# A minibinder on the helical face of a death-on-curing toxin

The binder covers a largely helical surface of a bacterial death-on-curing family toxin, part of a type II toxin-antitoxin system. Nonpolar side chains lie there among many acidic ones, and a short strand and a loop form one edge.

Target sequence: MKVYTYLSLEDIFGLHEISLSEFGGSQGVRDMGLVESALYQPQQTFGGEDLYPDLWTKAAALGFSIAENQPFLDGNKRTASLSMLVFLDVNGFDFHAPEGSLFEKMIEIANKKINRENLAQWLKANSSPTS

Starting binder, 93 residues: DAIDELIDVAEERAEEIADELEDDEEVKKAAIKFAILVLRALLKLKRYDGDLDDDDDDDDDDDDDEERLERIFDIIAKAIEAYIERRKKARRQ

Computed backbone of the complex, before any changes:
């Protein structure tokens, strides 16, 4: 049975603050409930089964929720990206993709050009074990 | 490689910060690992999120090496603090 390491609320706030420090933007939480919802999305179940049963669908659930629902005043795309990368890494996978492509993917989410499953497949295609 | 050197410097700083905040060696090692992992993720995000329209102009963005290091150290400190706080919360439960 695979056990996953999940990020905490403190991790998400730290990543958001780092994102603003490195890329700019105004501090502030637009909706705390949306932050919490995004954080716990990867662990959601239905009928006793995980809604997001593997690493990449869990990472996509986290990042997609932040990028789409925008729980912060600024830095949502960057925080979503950083959160996904950290989540993959703490679970043993390194992400690597062409320069600029992660940001373009976040824009595609905002423009409703891809869905959560598309994002998960893309993350999987661009991840490899770090061991 | 410049990134590897940066990681080495960051690791030394992370050790200093963790020593100030925690006495348990296992917790310190875990906090340091988390901090470096966050830094690696951030560096990848900047590389993968690079400005295809590299016209940066603007302003002076001649990066001051000292300011860049200060930002990295701030990232490390925030990551270590977040990890240690998470562990404190778990111990209370």
């Amino acid at each position: 049975m695979k056990v996953y390491t999940y990020l905490s609320l403190e991790d998400i706030f730290g990543l958001h603050e780092i994102s603003l420090s490195e890329f700019g933007g105004s501090q502030g939480v637009r909706d705390m409930g949306l932050v919490e919802s995004a954080l716990y999305q990867p662990q959601q179940t239905f009928g006793g089964e995980d809604l997001y049963p593997d690493l990449w669908t869990k990472a996509a659930a986290l990042g997609f929720s932040i990028a789409e629902n925008q729980p912060f005043l600024d830095g949502n795309k960057r925080t979503a990206s950083l959160s996904m990368l950290v989540f993959l890494d703490v679970n043993g996978f390194d992400f690597h993709a062409p320069e600029g492509s992660l940001f373009e993917k976040m824009i595609e989410i905002a423009n409703k050009k891809i869905n959560r499953e598309n994002l998960a497949q893309w993350l999987k295609a661009n991840s490899s074990p770090t061991s | 490689d410049a990134i590897d050197e940066l990681i080495d410097v960051a690791e030394e700083r992370a050790e200093e910060i963790a020593d100030e905040l925690e006495d348990d060696e296992e917790v310190k090692k875990a906090a340091i690992k988390f901090a470096i992992l966050v830094l690696r993720a951030l560096l990848k995000l900047k590389r993968y999120d690079g400005d295809l329209d590299d016209d940066d102009d603007d302003d002076d963005d001649d990066d001051d090496d000292e300011e860049r290091l200060e930002r990295i150290f701030d990232i490390i400190a925030k990551a270590i603090e977040a990890y240690i706080e998470r562990r404190k919360k778990a111990r209370r439960q």

All structures and outcomes here are computed, with no affinity measurements behind them.

At the start, the binder's helix 2 lies across target L15, I18, F23 and L82 and reaches the strand at D94 and F95. Its helix 3 forms salt bridges with target E10, D11 and E22. Each variant carries replacements in the binder and is compared with the working design, the best one so far.

## The helix 2 face and its surroundings

The V38A + D60R variant is predicted to perform far better against the target than the starting design. In helix 2, V38 rests against target L15, whereas the smaller alanine only grazes L15, I18 and V86. Binder F34, already on target D11, gains contact with G14, L15 and I18. Loop position 60 has no lasting contact before or after. Less bulk at 38 may let the phenylalanine settle, although the two replacements are not tested separately. Both enter the working design.

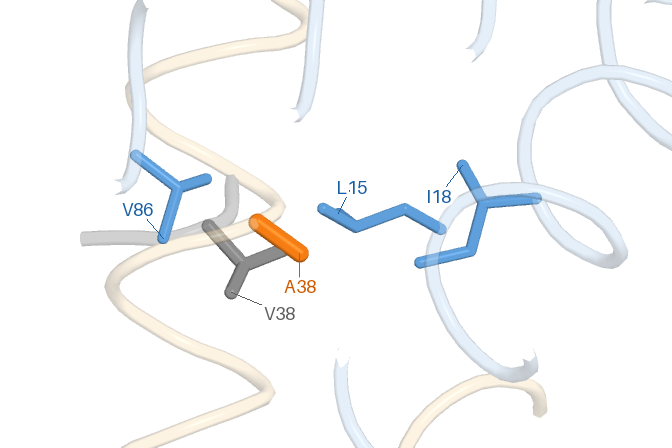
V38A beside target L15, I18 and V86, with the old side chain in gray, the new one in orange and target residues in blue. These views use one predicted model apiece and draw its polar contacts as dashes; the description keeps to bonds found in a majority of the models.

For A77S, the predicted verdict is neutral. Neither alanine nor serine at this helix 3 position keeps contact with the target, so the added hydroxyl has no evident partner there. A77 stays.

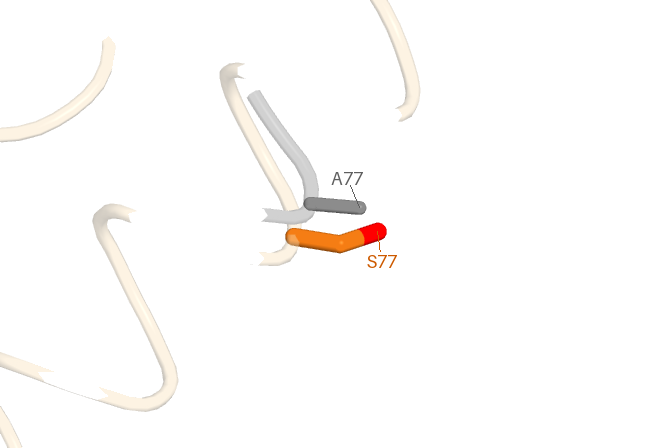
A77S, with no target residue near enough to draw.

## The edges of the interface

Set against the working design, R86L is predicted to bind more tightly. In the current pose, this helix 3 arginine lies against target F13 and forms a salt bridge with E17. Leucine gives up the bridge and packs against E10 and F13. A compact nonpolar group may suit the aromatic ring and the glutamate's carbon chain better than a flexible, charged one does. L86 is carried forward.

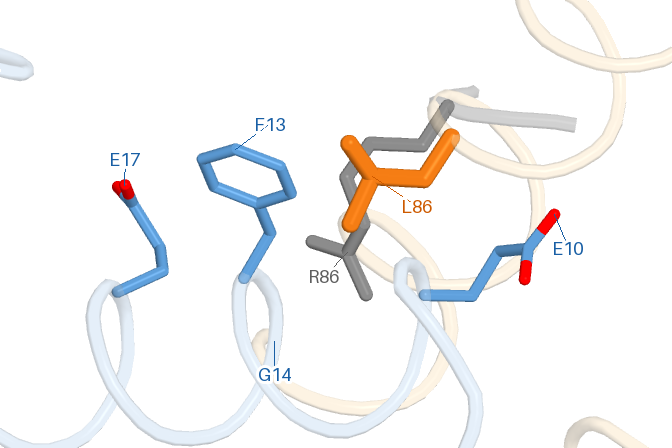
R86L with target E10, F13, G14 and E17.

The prediction for R47N is essentially unaltered binding. Both side chains at this helix 2 position merely brush target E99, so the arginine's charge seems to contribute little. The working design keeps R47.

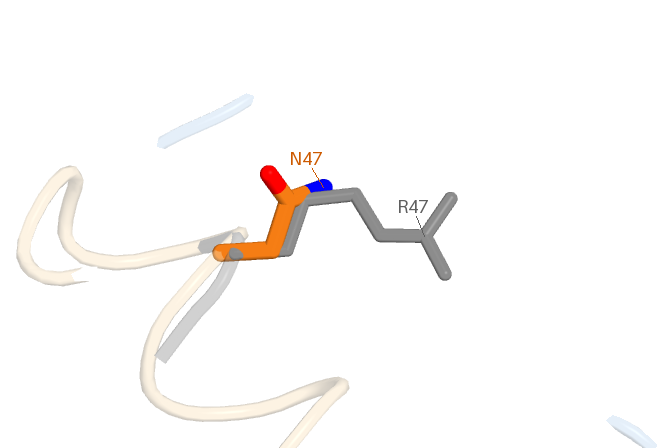
R47N, with no target residue within drawing range.

If Y83K is made, binding is expected to be poorer. The tyrosine in helix 3 lies against target E10, while lysine forms a salt bridge with D11 instead. Charge pairs that compete with water often yield little, and this one apparently cannot repay the loss of the ring's packing. Y83 remains.

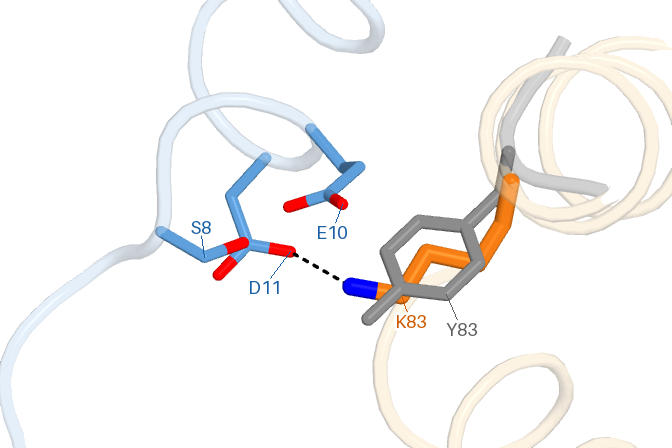
Y83K with target S8, E10 and D11.

The L86M variant is predicted to bind about as strongly as the working design. Methionine covers the same target residues as leucine, E10 and F13, which fits a preference for nonpolar packing without a strict demand on shape. Elsewhere, binder Y48 loses its packing against target F95, at no apparent net cost. Leucine is retained.

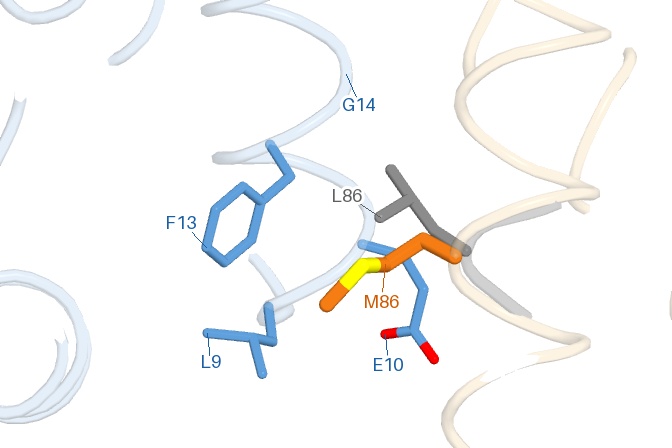
L86M with target L9, E10, F13 and G14.

## The surface around target G14 and L15

F34I + R47Y is predicted to perform far worse than the working design. No reliable pose emerges, so the new contacts cannot be read. In helix 2, F34 spans target D11, G14, L15 and I18, while R47 hardly reaches E99. Exchanging the flat ring for a branched isoleucine is the likelier cause, but the pair leaves that open. Neither replacement is kept.

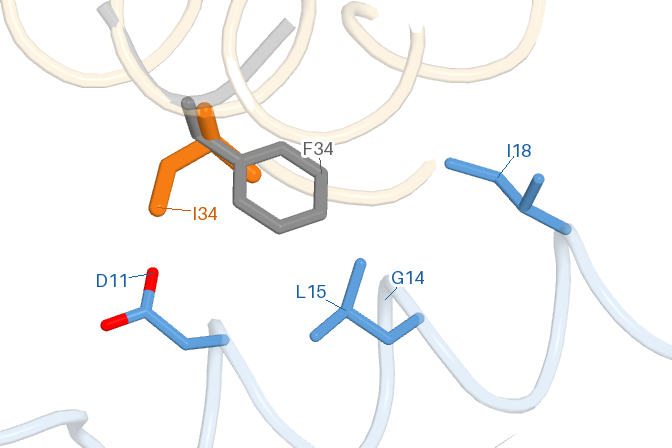
F34I near target D11, G14, L15 and I18, with the variant overlaid on the earlier design's pose.

For F34Y alone, the predicted verdict is strongly unfavorable, and the binder's placement becomes uncertain. Only a hydroxyl has been added. Target G14, having no side chain, plausibly offers the phenyl ring a close-fitting floor, where an extra polar group could be crowded or cut off from water. F34 stays.

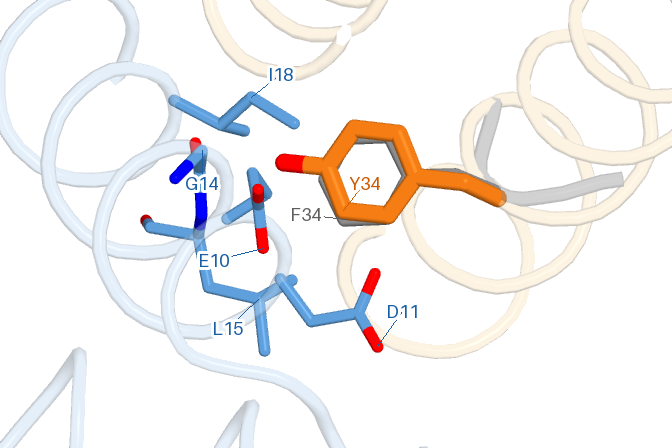
F34Y with target E10, D11, G14, L15 and I18.

Compared with the working design, F34A + R71L is predicted to bind far more weakly, with no dependable pose. Alanine removes the ring that covers target G14 and L15, and leucine cannot make the salt bridge between helix 3's R71 and target E22. Either loss could matter, and both replacements are dropped.

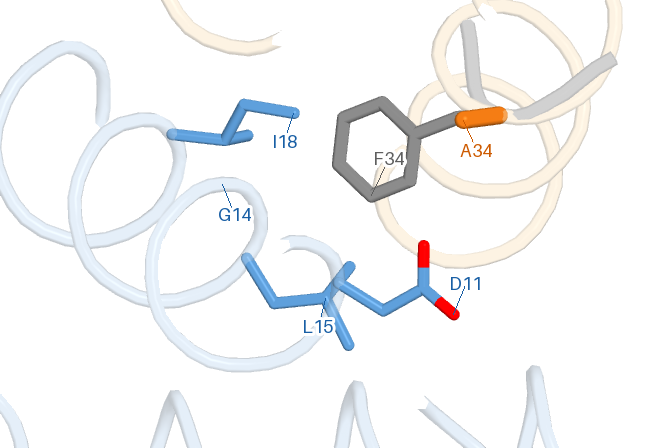
F34A with target D11, G14, L15 and I18.

The prediction for A38Q + A41L is severely impaired binding, and the complex cannot be modelled with confidence. These helix 2 alanines face the target, A38 lightly meeting L15, I18 and V86, and A41 sitting against L85. Larger side chains may hold the helix off the surface, and glutamine also brings a polar amide into nonpolar surroundings. The share of each is unknown, and both alanines remain.

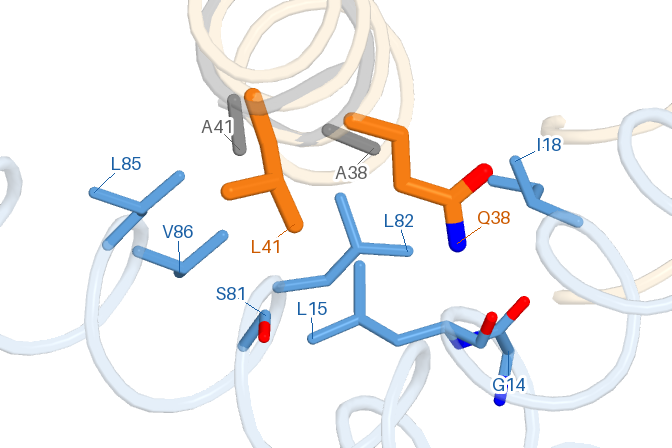
A38Q + A41L near target G14, L15, I18, S81, L82, L85 and V86, with the variant overlaid on the earlier design's pose.

With F34K + G50H, binding is expected to be much poorer, and no trustworthy pose is found. Lysine could in principle pair with target D11, but it lacks the ring's broad face for G14, L15 and I18. Histidine adds bulk to a loop position where glycine just skims target E99. F34Y makes position 34 the main suspect, without clearing G50H. Neither is adopted.

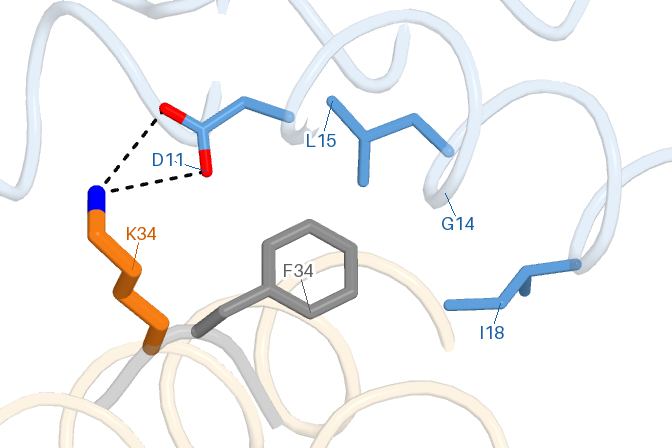
F34K with target D11, G14, L15 and I18.

The F34N variant is predicted to bind much more weakly than the working design. Asparagine forms a hydrogen bond to target D11 but abandons the ring's packing. Further along helix 2, binder L37 loses target D89 and binder A41 loses target L85, although binder I75 gains target I18. The phenyl ring thus seems to help seat the whole helix, which a small polar group cannot do. F34 is retained.

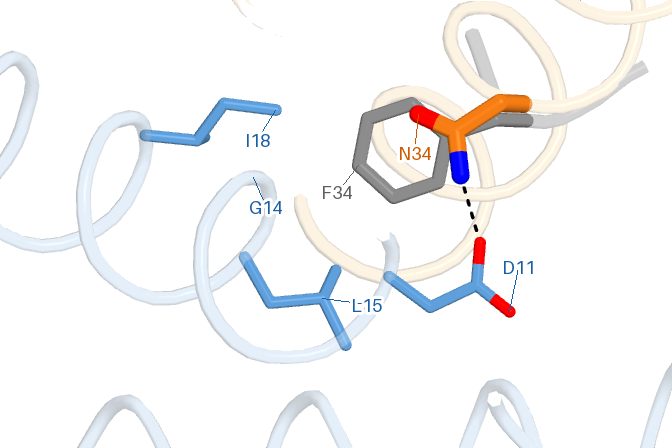
F34N with target D11, G14, L15 and I18.

## The patch around target F23 and its flanks

L45Y + A79R is predicted to perform far worse against the target, leaving the pose unresolved. L45 in helix 2 nestles among target F23, S81, L82 and L102, and A79 in helix 3 lies against I18. Both replacements put larger, more polar groups at mostly nonpolar contacts, so either could disrupt the fit. The working design is unchanged.

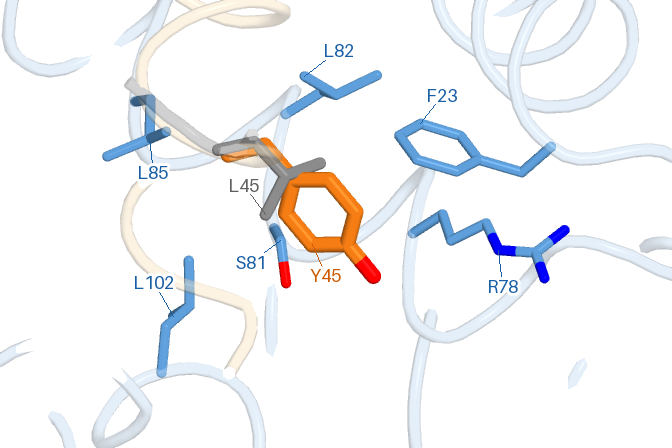
L45Y with target F23, R78, S81, L82, L85 and L102.

For D49I + L86R, the predicted verdict is strongly unfavorable. In helix 2, isoleucine trades the aspartate's salt bridge with target R78 for packing against F23 and F103. Arginine at 86 touches target E10 and F13 and restores the bridge to E17. That reversal undoes an earlier gain, but the drop here is larger, suggesting that D49I costs something too. Neither is carried forward.

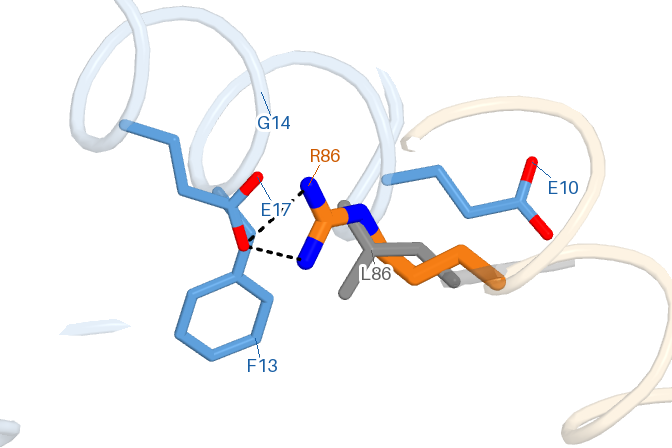
L86R with target E10, F13, G14 and E17.

Relative to the working design, F34T + I75H is predicted to bind far more weakly, and its pose is unreliable. Threonine is small and polar for the surface that F34 covers, from target D11 to I18. Histidine replaces a helix 3 isoleucine that lies against target E22. The single replacements at 34 suggest that losing the ring could suffice, so little can be concluded about position 75. Both are discarded.

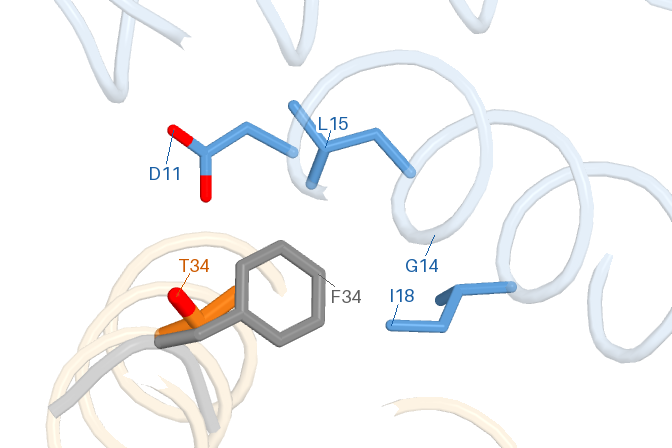
F34T near target D11, G14, L15 and I18, with the variant overlaid on the earlier design's pose.

The prediction for L37I + D49Q is greatly impaired binding. Isoleucine in helix 2 keeps leucine's contacts with target V86, D89 and V90. The uncharged glutamine loses the salt bridge to target R78 and rests against F23. Together with D49I + L86R, this points to the value of an acid at 49, although neither variant isolates it. L37 and D49 stay.

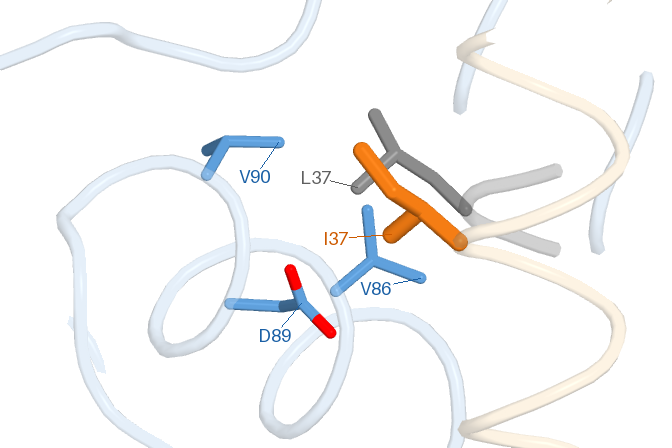
L37I with target V86, D89 and V90.

## The target's strand and loop

If Y48K is made, binding is expected to be far poorer, with no well-defined pose. This helix 2 tyrosine forms a hydrogen bond to the backbone of target F95 and lies against F95, H96 and A97, while its own backbone bonds to that of G100. Lysine can donate hydrogen bonds, but probably cannot replace a rigid ring that both packs and positions a hydroxyl. Y48 remains.

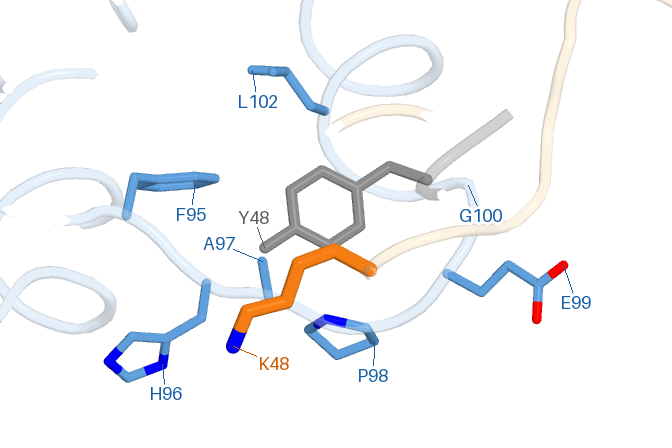
Y48K near target F95, H96, A97, P98, E99, G100 and L102, with the variant overlaid on the earlier design's pose.

The D51G + K88R variant is predicted to bind more strongly than the working design. Neither loop position 51 nor helix 3 position 88 holds a lasting target contact, before or after. Binder D53 comes close to target E99, a meeting of like charges, so the contacts do not explain the gain. Glycine may ease the loop or usefully remove a negative charge, but its effect cannot be separated from that of K88R. Both are kept.

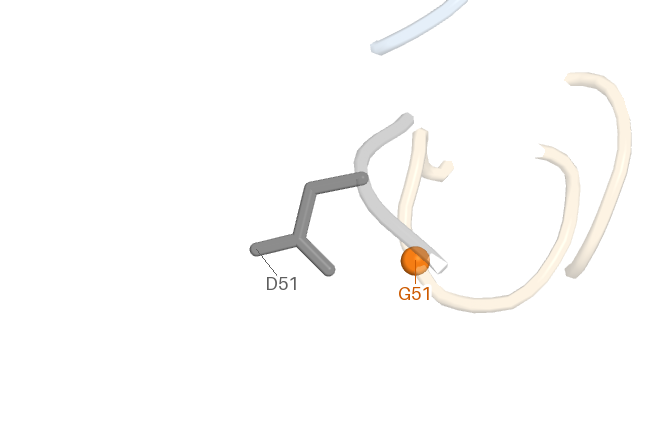
D51G, with the previous binder overlaid on the new pose and no target residue near enough to draw.

## What this surface asks of a binder

The best design overall carries V38A + D51G + D60R + R86L + K88R. It is predicted to bind far better than the starting design, and its interface is modelled with confidence.

Final binder: DAIDELIDVAEERAEEIADELEDDEEVKKAAIKFAILALRALLKLKRYDGGLDDDDDDDRDDDDDEERLERIFDIIAKAIEAYIELRRKARRQ

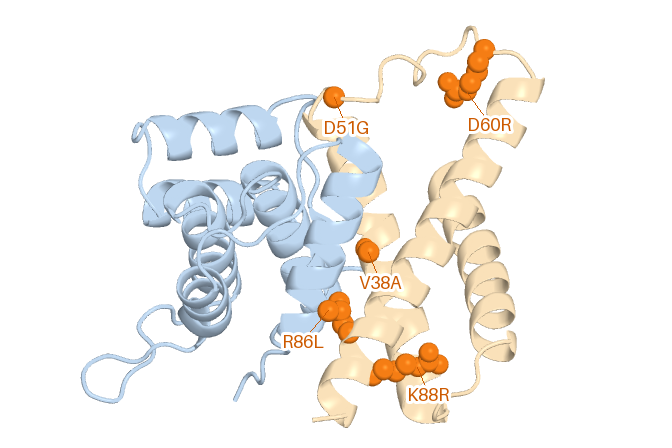
The whole final complex, with the target in pale blue, the binder in pale orange and side chains that differ from the start as orange spheres.

The predictions favor a binder with two aromatic anchors on helix 2: phenylalanine at 34 over target G14, L15 and I18, and tyrosine at 48 against target F95 to A97. Between them, on the evidence of paired replacements, they favor small side chains at 38 and 41 and leucine at 45. Aspartate at 49, facing target R78, also appears valuable. On helix 3, they favor tyrosine at 83 against target E10, and leucine or methionine at 86 against E10 and F13.

Salt bridges line this core, from binder R40 to target D89, binder K44 to target D94, and binder K46 and R71 to target E22, though none is tested alone. Binder positions 47 and 77 tolerate the single replacements tried. The predictions argue against replacing F34, even with tyrosine, against giving up the ring at 48, and against crowding the closely packed positions. Although this surface is rich in acids, they also argue against trading packing at 83 or 86 for another salt bridge.